A cysteine flanked by two acidic residues marks one loop of the target, a CarD-like/TRCF RNAP-interacting domain-containing protein from Eubacteriales.

Target sequence: MSKIKAGDIVGRKSHECDLYFKVMDIRTGEDGSDMAMLKGIDHRLIVFCPLDDLVKIRGTDIEAYWQEVFTRNIKQVKKIIERQEHEHAGNIARALGKINEKHD

Starting nanobody (VHH): EVQLVESGGGLVQAGGSLRLSCAASGSTSGIGLMRWYRQAPGKQRELVASIRGFTVTIYVDSVKGRFTISRDNAENTLYLQMNSLKPEDTAVYYCWDRDSDDYDVHYWGQGTQVTVSS

Backbone model:
């Protein structure tokens, strides 16, 4: 049984391990509980979290997470290309109104 | 587009076991967040278990130790092994999948009935 320590990759149980973080530091909080400073491994996010809320993530689940991130990034690039092609087609055809009613 | 189809429900005596399956079609890598929910008559739908990746699992306290959520790497299939079933586990069980590319998008199955007789 290994305790969570600096350098470990973890998820937060209270958030269903939705994001994975690297443990950057562990400190005793004001109430005597151990707290971790976490840095997102694929996002610019720093959070402070009790050790009780953390689950250590194993290598195979880390690899699966990166595959998910990679797949999502490719699909976002495809969406950008499709929007550019649609915008060009709209400009040429001069169809009804402007295509500016979509939310972000 | 992802479609989810549950199977494996049925009538079982208290203390018995069932294994639910959820086949995902049109799915991508299938390694994001998936859940099982249940809804008893007259009650709201409630979380039963969730899994992220292959081993990161969370269970509601009432099923902890009796139910096991798992995922098949090759078949894009989510499972719920239900042991030591009780009459209060009687419900329609639903598979839930969050799109791994767009977290605002999620999918529900149509559900499978589980009935536990005393």
């Amino acid at each position: 049984m290994s305790k969570i320590k600096a350098g470990d990759i973890v998820g937060r149980k209270s958030h269903e391990c939705d994001l994975y973080f690297k443990v950057m530091d562990i400190r005793t909080g004001e109430d005597g509980s151990d707290m971790a400073m976490l840095k997102g491994i694929d996002h610019r996010l720093i959070v402070f979290c009790p050790l009780d809320d953390l689950v250590k993530i194993r290598g195979t689940d880390i690899e699966a997470y990166w595959q998910e991130v990679f797949t999502r990034n490719i699909k976002q690039v495809k969406k950008i290309i499709e929007r550019q092609e649609h915008e060009h087609a709209g400009n040429i055809a001069r169809a009804l109104g402007k295509i500016n009613e979509k939310h972000d | 587009e992802v479609q989810l189809v549950e199977s494996g429900g049925g009538l079982v005596q208290a203390g018995g076991s069932l294994r639910l399956s959820c086949a995902a079609s049109g799915s991508t890598s299938g390694i994001g967040l998936m859940r099982w929910y249940r809804q008893a008559p007259g009650k709201q739908r409630e979380l039963v278990a969730s899994i992220r990746g292959f081993t990161v699992t969370i269970y509601v306290d009432s099923v902890k130790g009796r139910f096991t959520i798992s995922r098949d790497n090759a078949e894009n299939t989510l499972y719920l092994q239900m042991n030591s079933l009780k009459p209060e586990d009687t419900a329609v069980y639903y598979c839930w999948d969050r799109d791994s590319d767009d977290y605002d998008v999620h999918y529900w199955g149509q559900g499978t009935q589980v009935t536990v007789s005393s």

Residues were numbered sequentially along each chain, without an antibody numbering scheme. All structures and effects came from computational prediction, and none was measured. Every round mutated the running best, initially the starting nanobody, for which no reliable binding mode was predicted.

## Round 1

Mutating R to W at position 52 and T to I at 55 (CDR2), with S to P at 100 (CDR3), was expected to reduce affinity. All replaced polar side chains with less polar ones, but neither design docked reliably, so the cause was unclear.

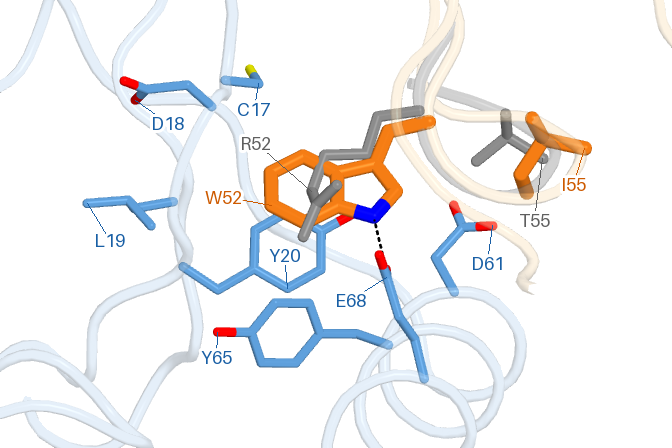
Binder R52W and T55I with target C17, D18, D61 and E68, showing old side chains in gray, new ones in orange and target residues in blue. In every panel, a dashed line is a polar contact in that particular model; a bond that most other predictions lack is treated as absent in the text.

## Round 2

Changing G to P at position 32 and L to D at 33 (CDR1), plus Y to R at 103 (CDR3), also lowered predicted affinity. No dependable contacts were available to explain the decline.

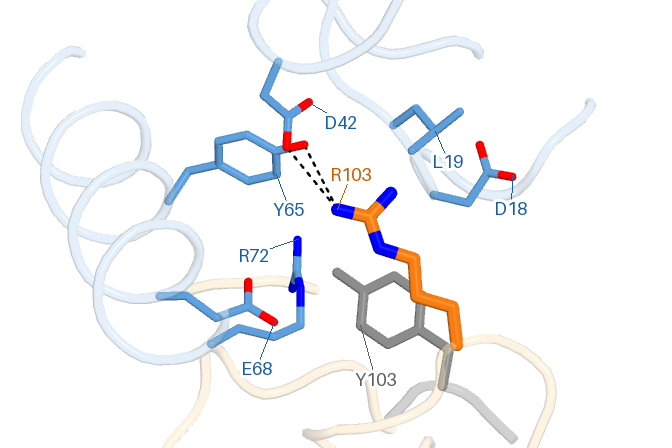
Binder Y103R with target D18, D42, E68 and R72.

## Round 3

Alone, G to R at position 32 was expected to reduce affinity. Replacing glycine can restrict a loop, but the placement was too uncertain to support an explanation.

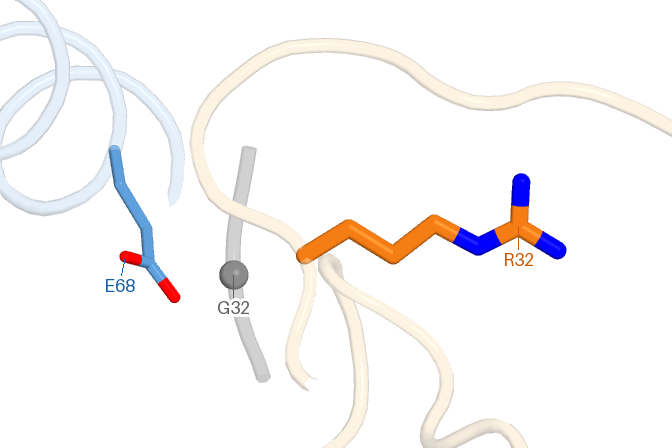
Binder G32R with target E68.

## Round 4

Y to P at position 103 left expected affinity about the same. Removing the aromatic ring did not settle the binding mode, and the mutation was dropped.

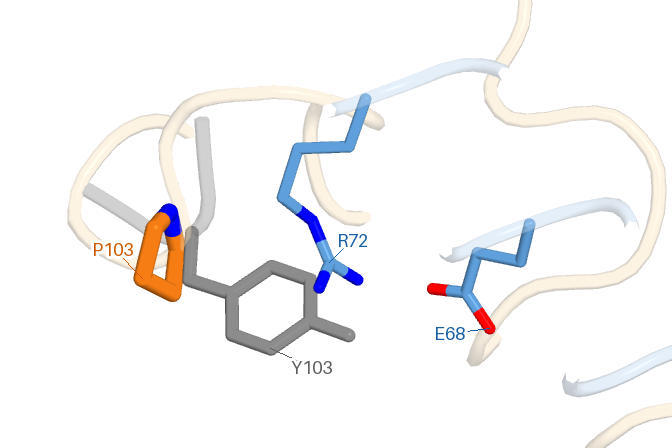
Binder Y103P with target E68 and R72.

## Round 5

With V to L at position 56 (CDR2), predicted affinity fell. Leucine is slightly larger, but without a credible complex, crowding could not be assessed.

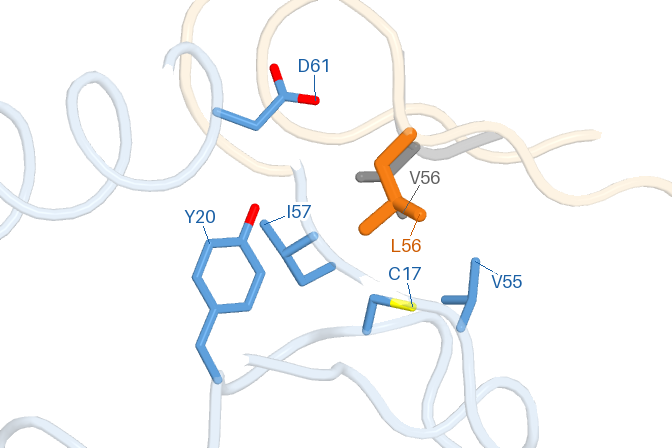
Binder V56L with target C17, Y20, I57 and D61.

## Round 6

Y to H at position 103 was expected to make little difference to affinity. Docking remained uncertain with the smaller ring, and the starting nanobody stayed the running best.

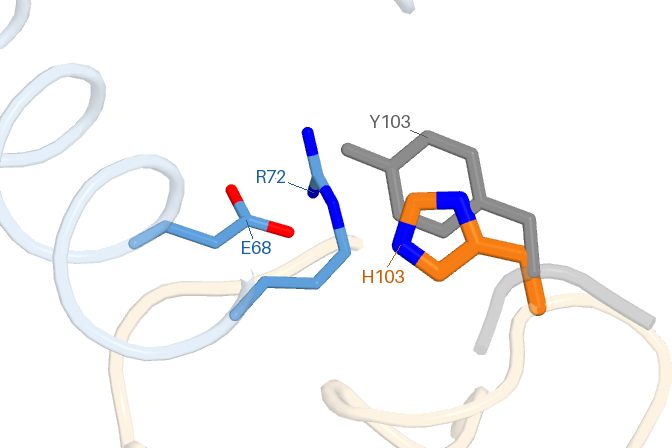
Binder Y103H with target E68 and R72.

## Round 7

D to V at position 101 (CDR3) was expected to enhance affinity. A defined complex emerged, with binder V101 resting against target K75. Lysine's long hydrocarbon stem can accommodate a nonpolar neighbor, which may explain why valine served better than aspartate despite the nearby positive charge. This became the running best.

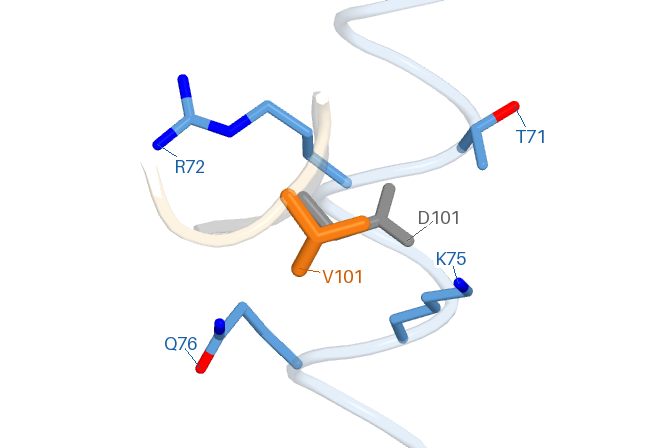
Binder D101V with target R72, K75 and Q76.

## Round 8

V to L at position 56 with V to P at 101 was expected to reduce affinity. Binder V56 had nestled against target C17, I57 and D61, and binder V101 against target K75, but the variant no longer docked reliably. Leucine had also been unfavorable alone, so proline's contribution remained unknown.

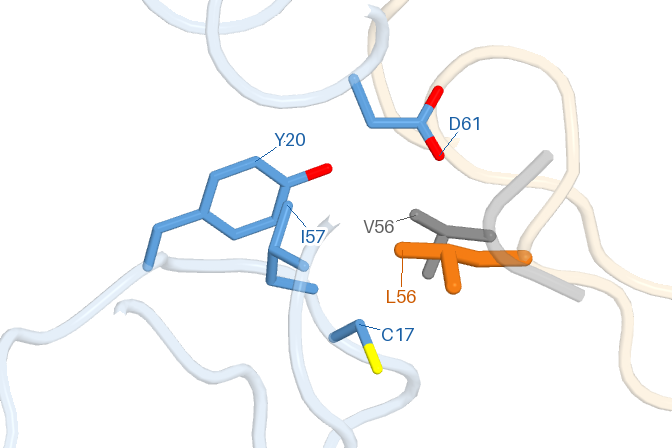
Binder V56L with target C17, Y20, I57 and D61.

## Round 9

S to K at position 50 and R to N at 52, both in CDR2, were expected to reduce affinity sharply. Binder S50 had hydrogen-bonded to target E16. Binder R52 had bonded to the backbone of target C17 and D18, lain against D18, Y20 and Y65, and formed a salt bridge with E68. The variant had no trustworthy placement. Asparagine lacks arginine's reach and charge, though the longer lysine may also have interfered.

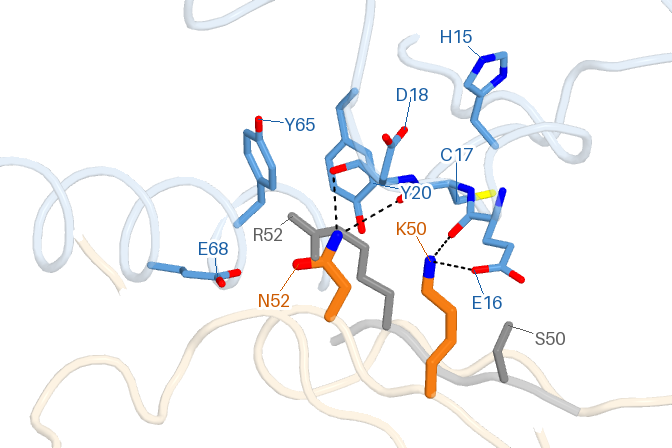
Binder R52N and S50K with target E16, C17, D18, Y20, Y65 and E68.

## Round 10

Expected affinity was essentially unchanged by I to V at position 58 (CDR2). Both side chains lay against target K13 and E16. Binder L33 lost its contact with target E16, and binder R52 its bond to the target C17 backbone, at little apparent cost. Isoleucine was retained.

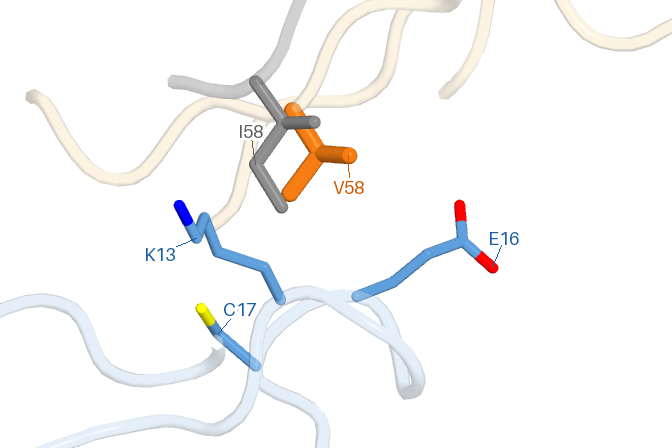
Binder I58V with target K13, E16 and C17.

## Round 11

I to H at position 31 (CDR1) and F to W at 54 (CDR2) were expected to enhance affinity. Binder residue 31 shifted from target Q67 and E68 to A64. Binder residue 54 moved from target A64 to T60, keeping its backbone hydrogen bond to D61. The new rings may have covered this helical surface better, although their effects were not separated. Both entered the running best.

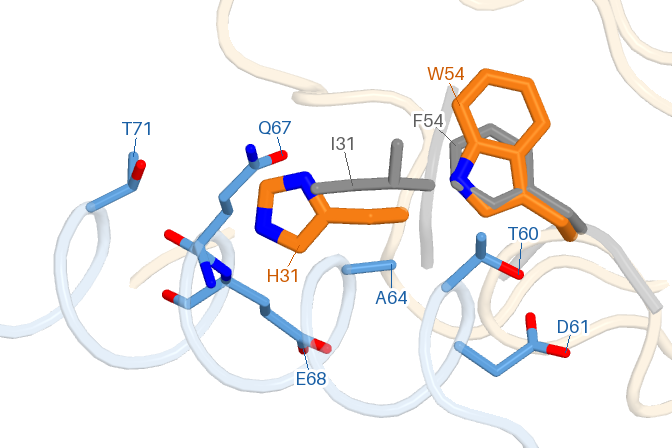
Binder I31H and F54W with target T60, D61, A64, Q67 and E68.

## Round 12

Combining S to K at position 50 with V to I at 101 lowered expected affinity. Binder S50 had bonded to target E16, while binder V101 now touched target K75 and Q76 and bonded through its backbone to R72. The variant's placement was unreliable. As in round 9, lysine may have been too long, but isoleucine could also have contributed.

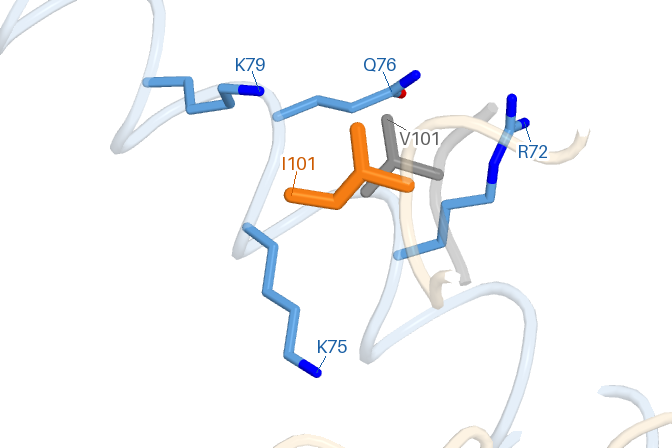
Binder V101I with target R72, K75, Q76 and K79.

## Round 13

R to Y at position 35 (CDR1) with V to E at 101 was expected to reduce affinity. Binder residue 35 traded its salt bridge with target E16 for simple contact, and binder E101 made no consistent contact. Binder L33 gained contact with target D18, and binder L47 and S50 settled against E16. However, S50 lost its hydrogen bond, and binder R98 and Y103 lost their polar links to target E68. Like the original aspartate, glutamate seemed poorly suited to position 101.

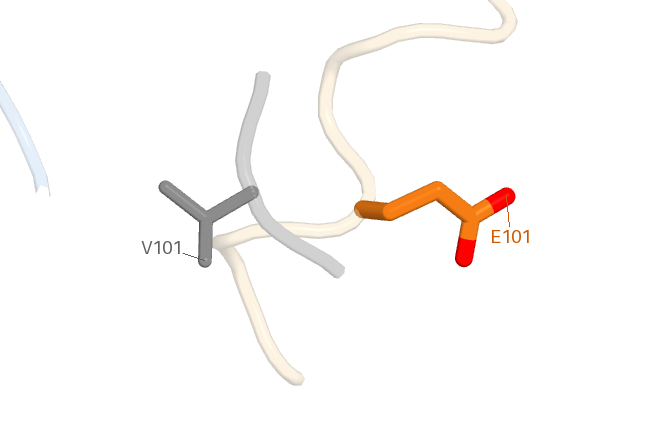
Binder V101E with the old binder overlaid on the new pose and no target residue near enough to draw.

## Round 14

Predicted affinity declined with V to Y at position 101 and Y to G at 103. Binder Y101 still touched target K75 but lacked valine's links to R72 and Q76. Glycine, having no side chain, gave up binder Y103's hydrogen bond to target E68 and its contact with R72. Either loss could have loosened CDR3's hold on the helix.

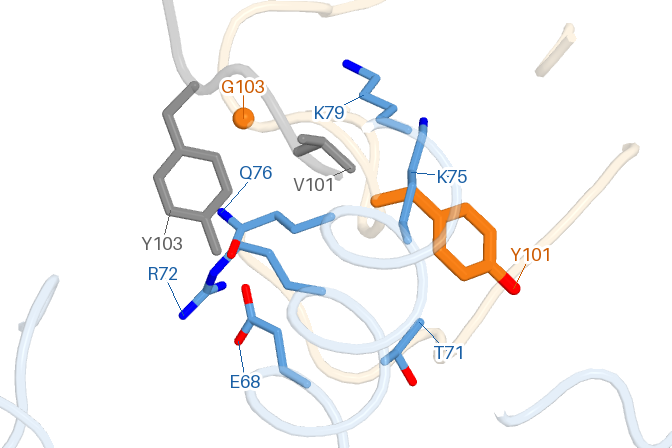
Binder V101Y and Y103G with target E68, R72, K75 and Q76.

## Round 15

S to D at position 27 (CDR1) and I to Q at 58 were expected to enhance affinity. At target K75, binder D27 replaced serine's hydrogen bond with a salt bridge and close contact, and binder T28 gained a backbone hydrogen bond. Binder Q58 kept isoleucine's contact with target K13 and added a hydrogen bond to its backbone, which a hydrocarbon side chain cannot make. The pair joined the running best.

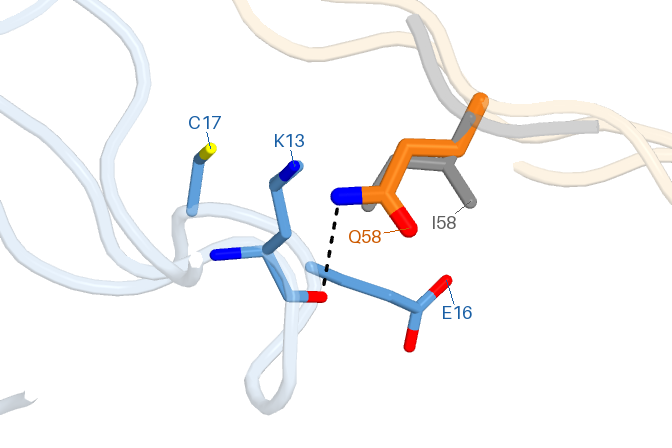
Binder I58Q with target K13, E16 and C17.

## Round 16

D to S at position 27, G to R at 32 and R to I at 35 together raised expected affinity and were carried forward. Binder S27 returned to hydrogen bonding with target K75. Binder R32, like glycine, only grazed target E68, and binder I35 gave up the salt bridge to target E16, scarcely reaching it.

As in round 13, which also replaced R35, binder L33 met target D18, while binder L47 and S50 lay against E16 and S50 lost its hydrogen bond. This rearrangement accompanied opposite outcomes, so it did not clearly explain the gain. R32 had been unfavorable alone in round 3, and its contribution here was unresolved.

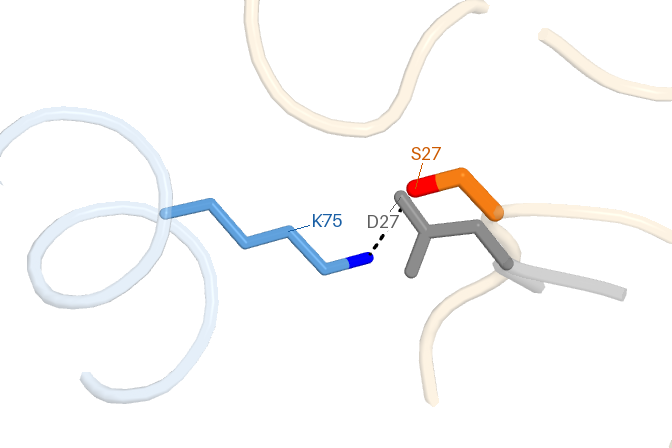
Binder D27S with target K75.

## Round 17

T to S at position 55, Q to F at 58 and V to F at 101 were expected to reduce affinity greatly. Binder T55 had bonded to target D61 through both backbone and side chain, binder Q58 to the target K13 backbone, and binder V101 to target R72. No reliable complex remained. Phenylalanine could not reproduce glutamine's bond and may have been too bulky at 101, but no mutation was isolated.

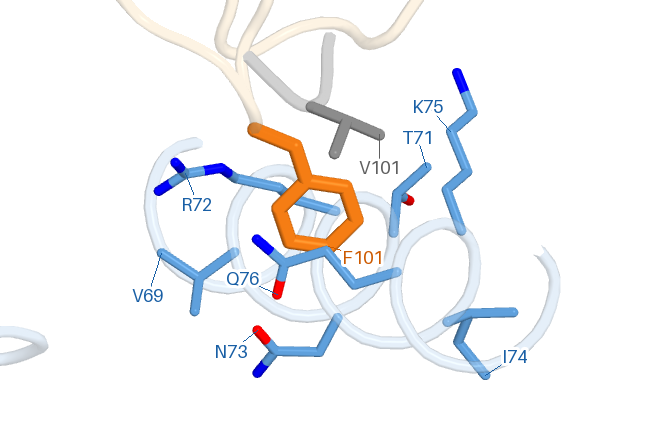
Binder V101F, overlaid on the earlier design's pose, with target R72, K75 and Q76.

## Round 18

A large drop in affinity was predicted for S to R at position 50 with Y to W at 103. Binder S50 had lain against target E16, and binder Y103 had bonded to target E68 and leaned on R72. The variant could not be placed with confidence. Both side chains grew, and tryptophan lacks tyrosine's hydroxyl, so crowding or lost bonding may have been responsible.

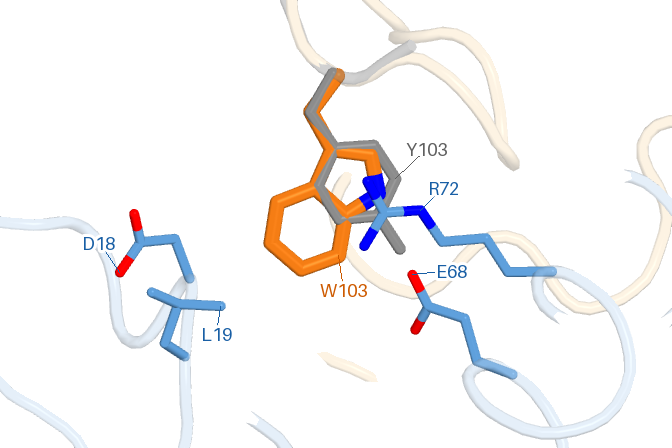
Binder S50R and Y103W with target D18, E68 and R72.

## The final design and the target's preferences

The best design came from round 16 and carried I31H, G32R, R35I, F54W, I58Q and D101V. It was expected to have far higher affinity than the start, although its predicted interface was only moderately certain.

Final sequence: EVQLVESGGGLVQAGGSLRLSCAASGSTSGHRLMIWYRQAPGKQRELVASIRGWTVTQYVDSVKGRFTISRDNAENTLYLQMNSLKPEDTAVYYCWDRDSVDYDVHYWGQGTQVTVSS

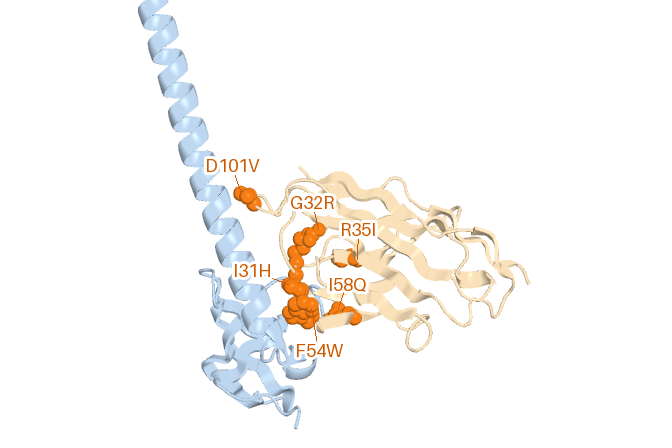
The final complex, with the target in pale blue, the binder in pale orange and side chains differing from the start as orange spheres.

The predictions favored a binder spanning the target's cysteine loop and neighboring helical surface. In CDR2, the long, charged R52 linked target C17 and D18 to E68, compact V56 fitted against target C17 and I57, and T55 bonded to target D61. The binder's H31 and W54 rings covered target A64 and T60, and its Q58 amide reached the target K13 backbone.

In CDR3, the predictions favored small, nonpolar V101 against target K75 and Q76, the only gain traced to a single mutation, with Y103 bridging target E68 and R72. Binder S27, T28 and S100 supplied hydrogen bonds to target K75.

Variants with leucine at binder position 56, long basic residues at 50, or acidic or aromatic residues at 101 were disfavored, though mostly in combination with other mutations. Salt bridges from binder positions 27 and 35 appeared dispensable, suggesting that fit and well-placed hydrogen bonds mattered more than simply matching charges.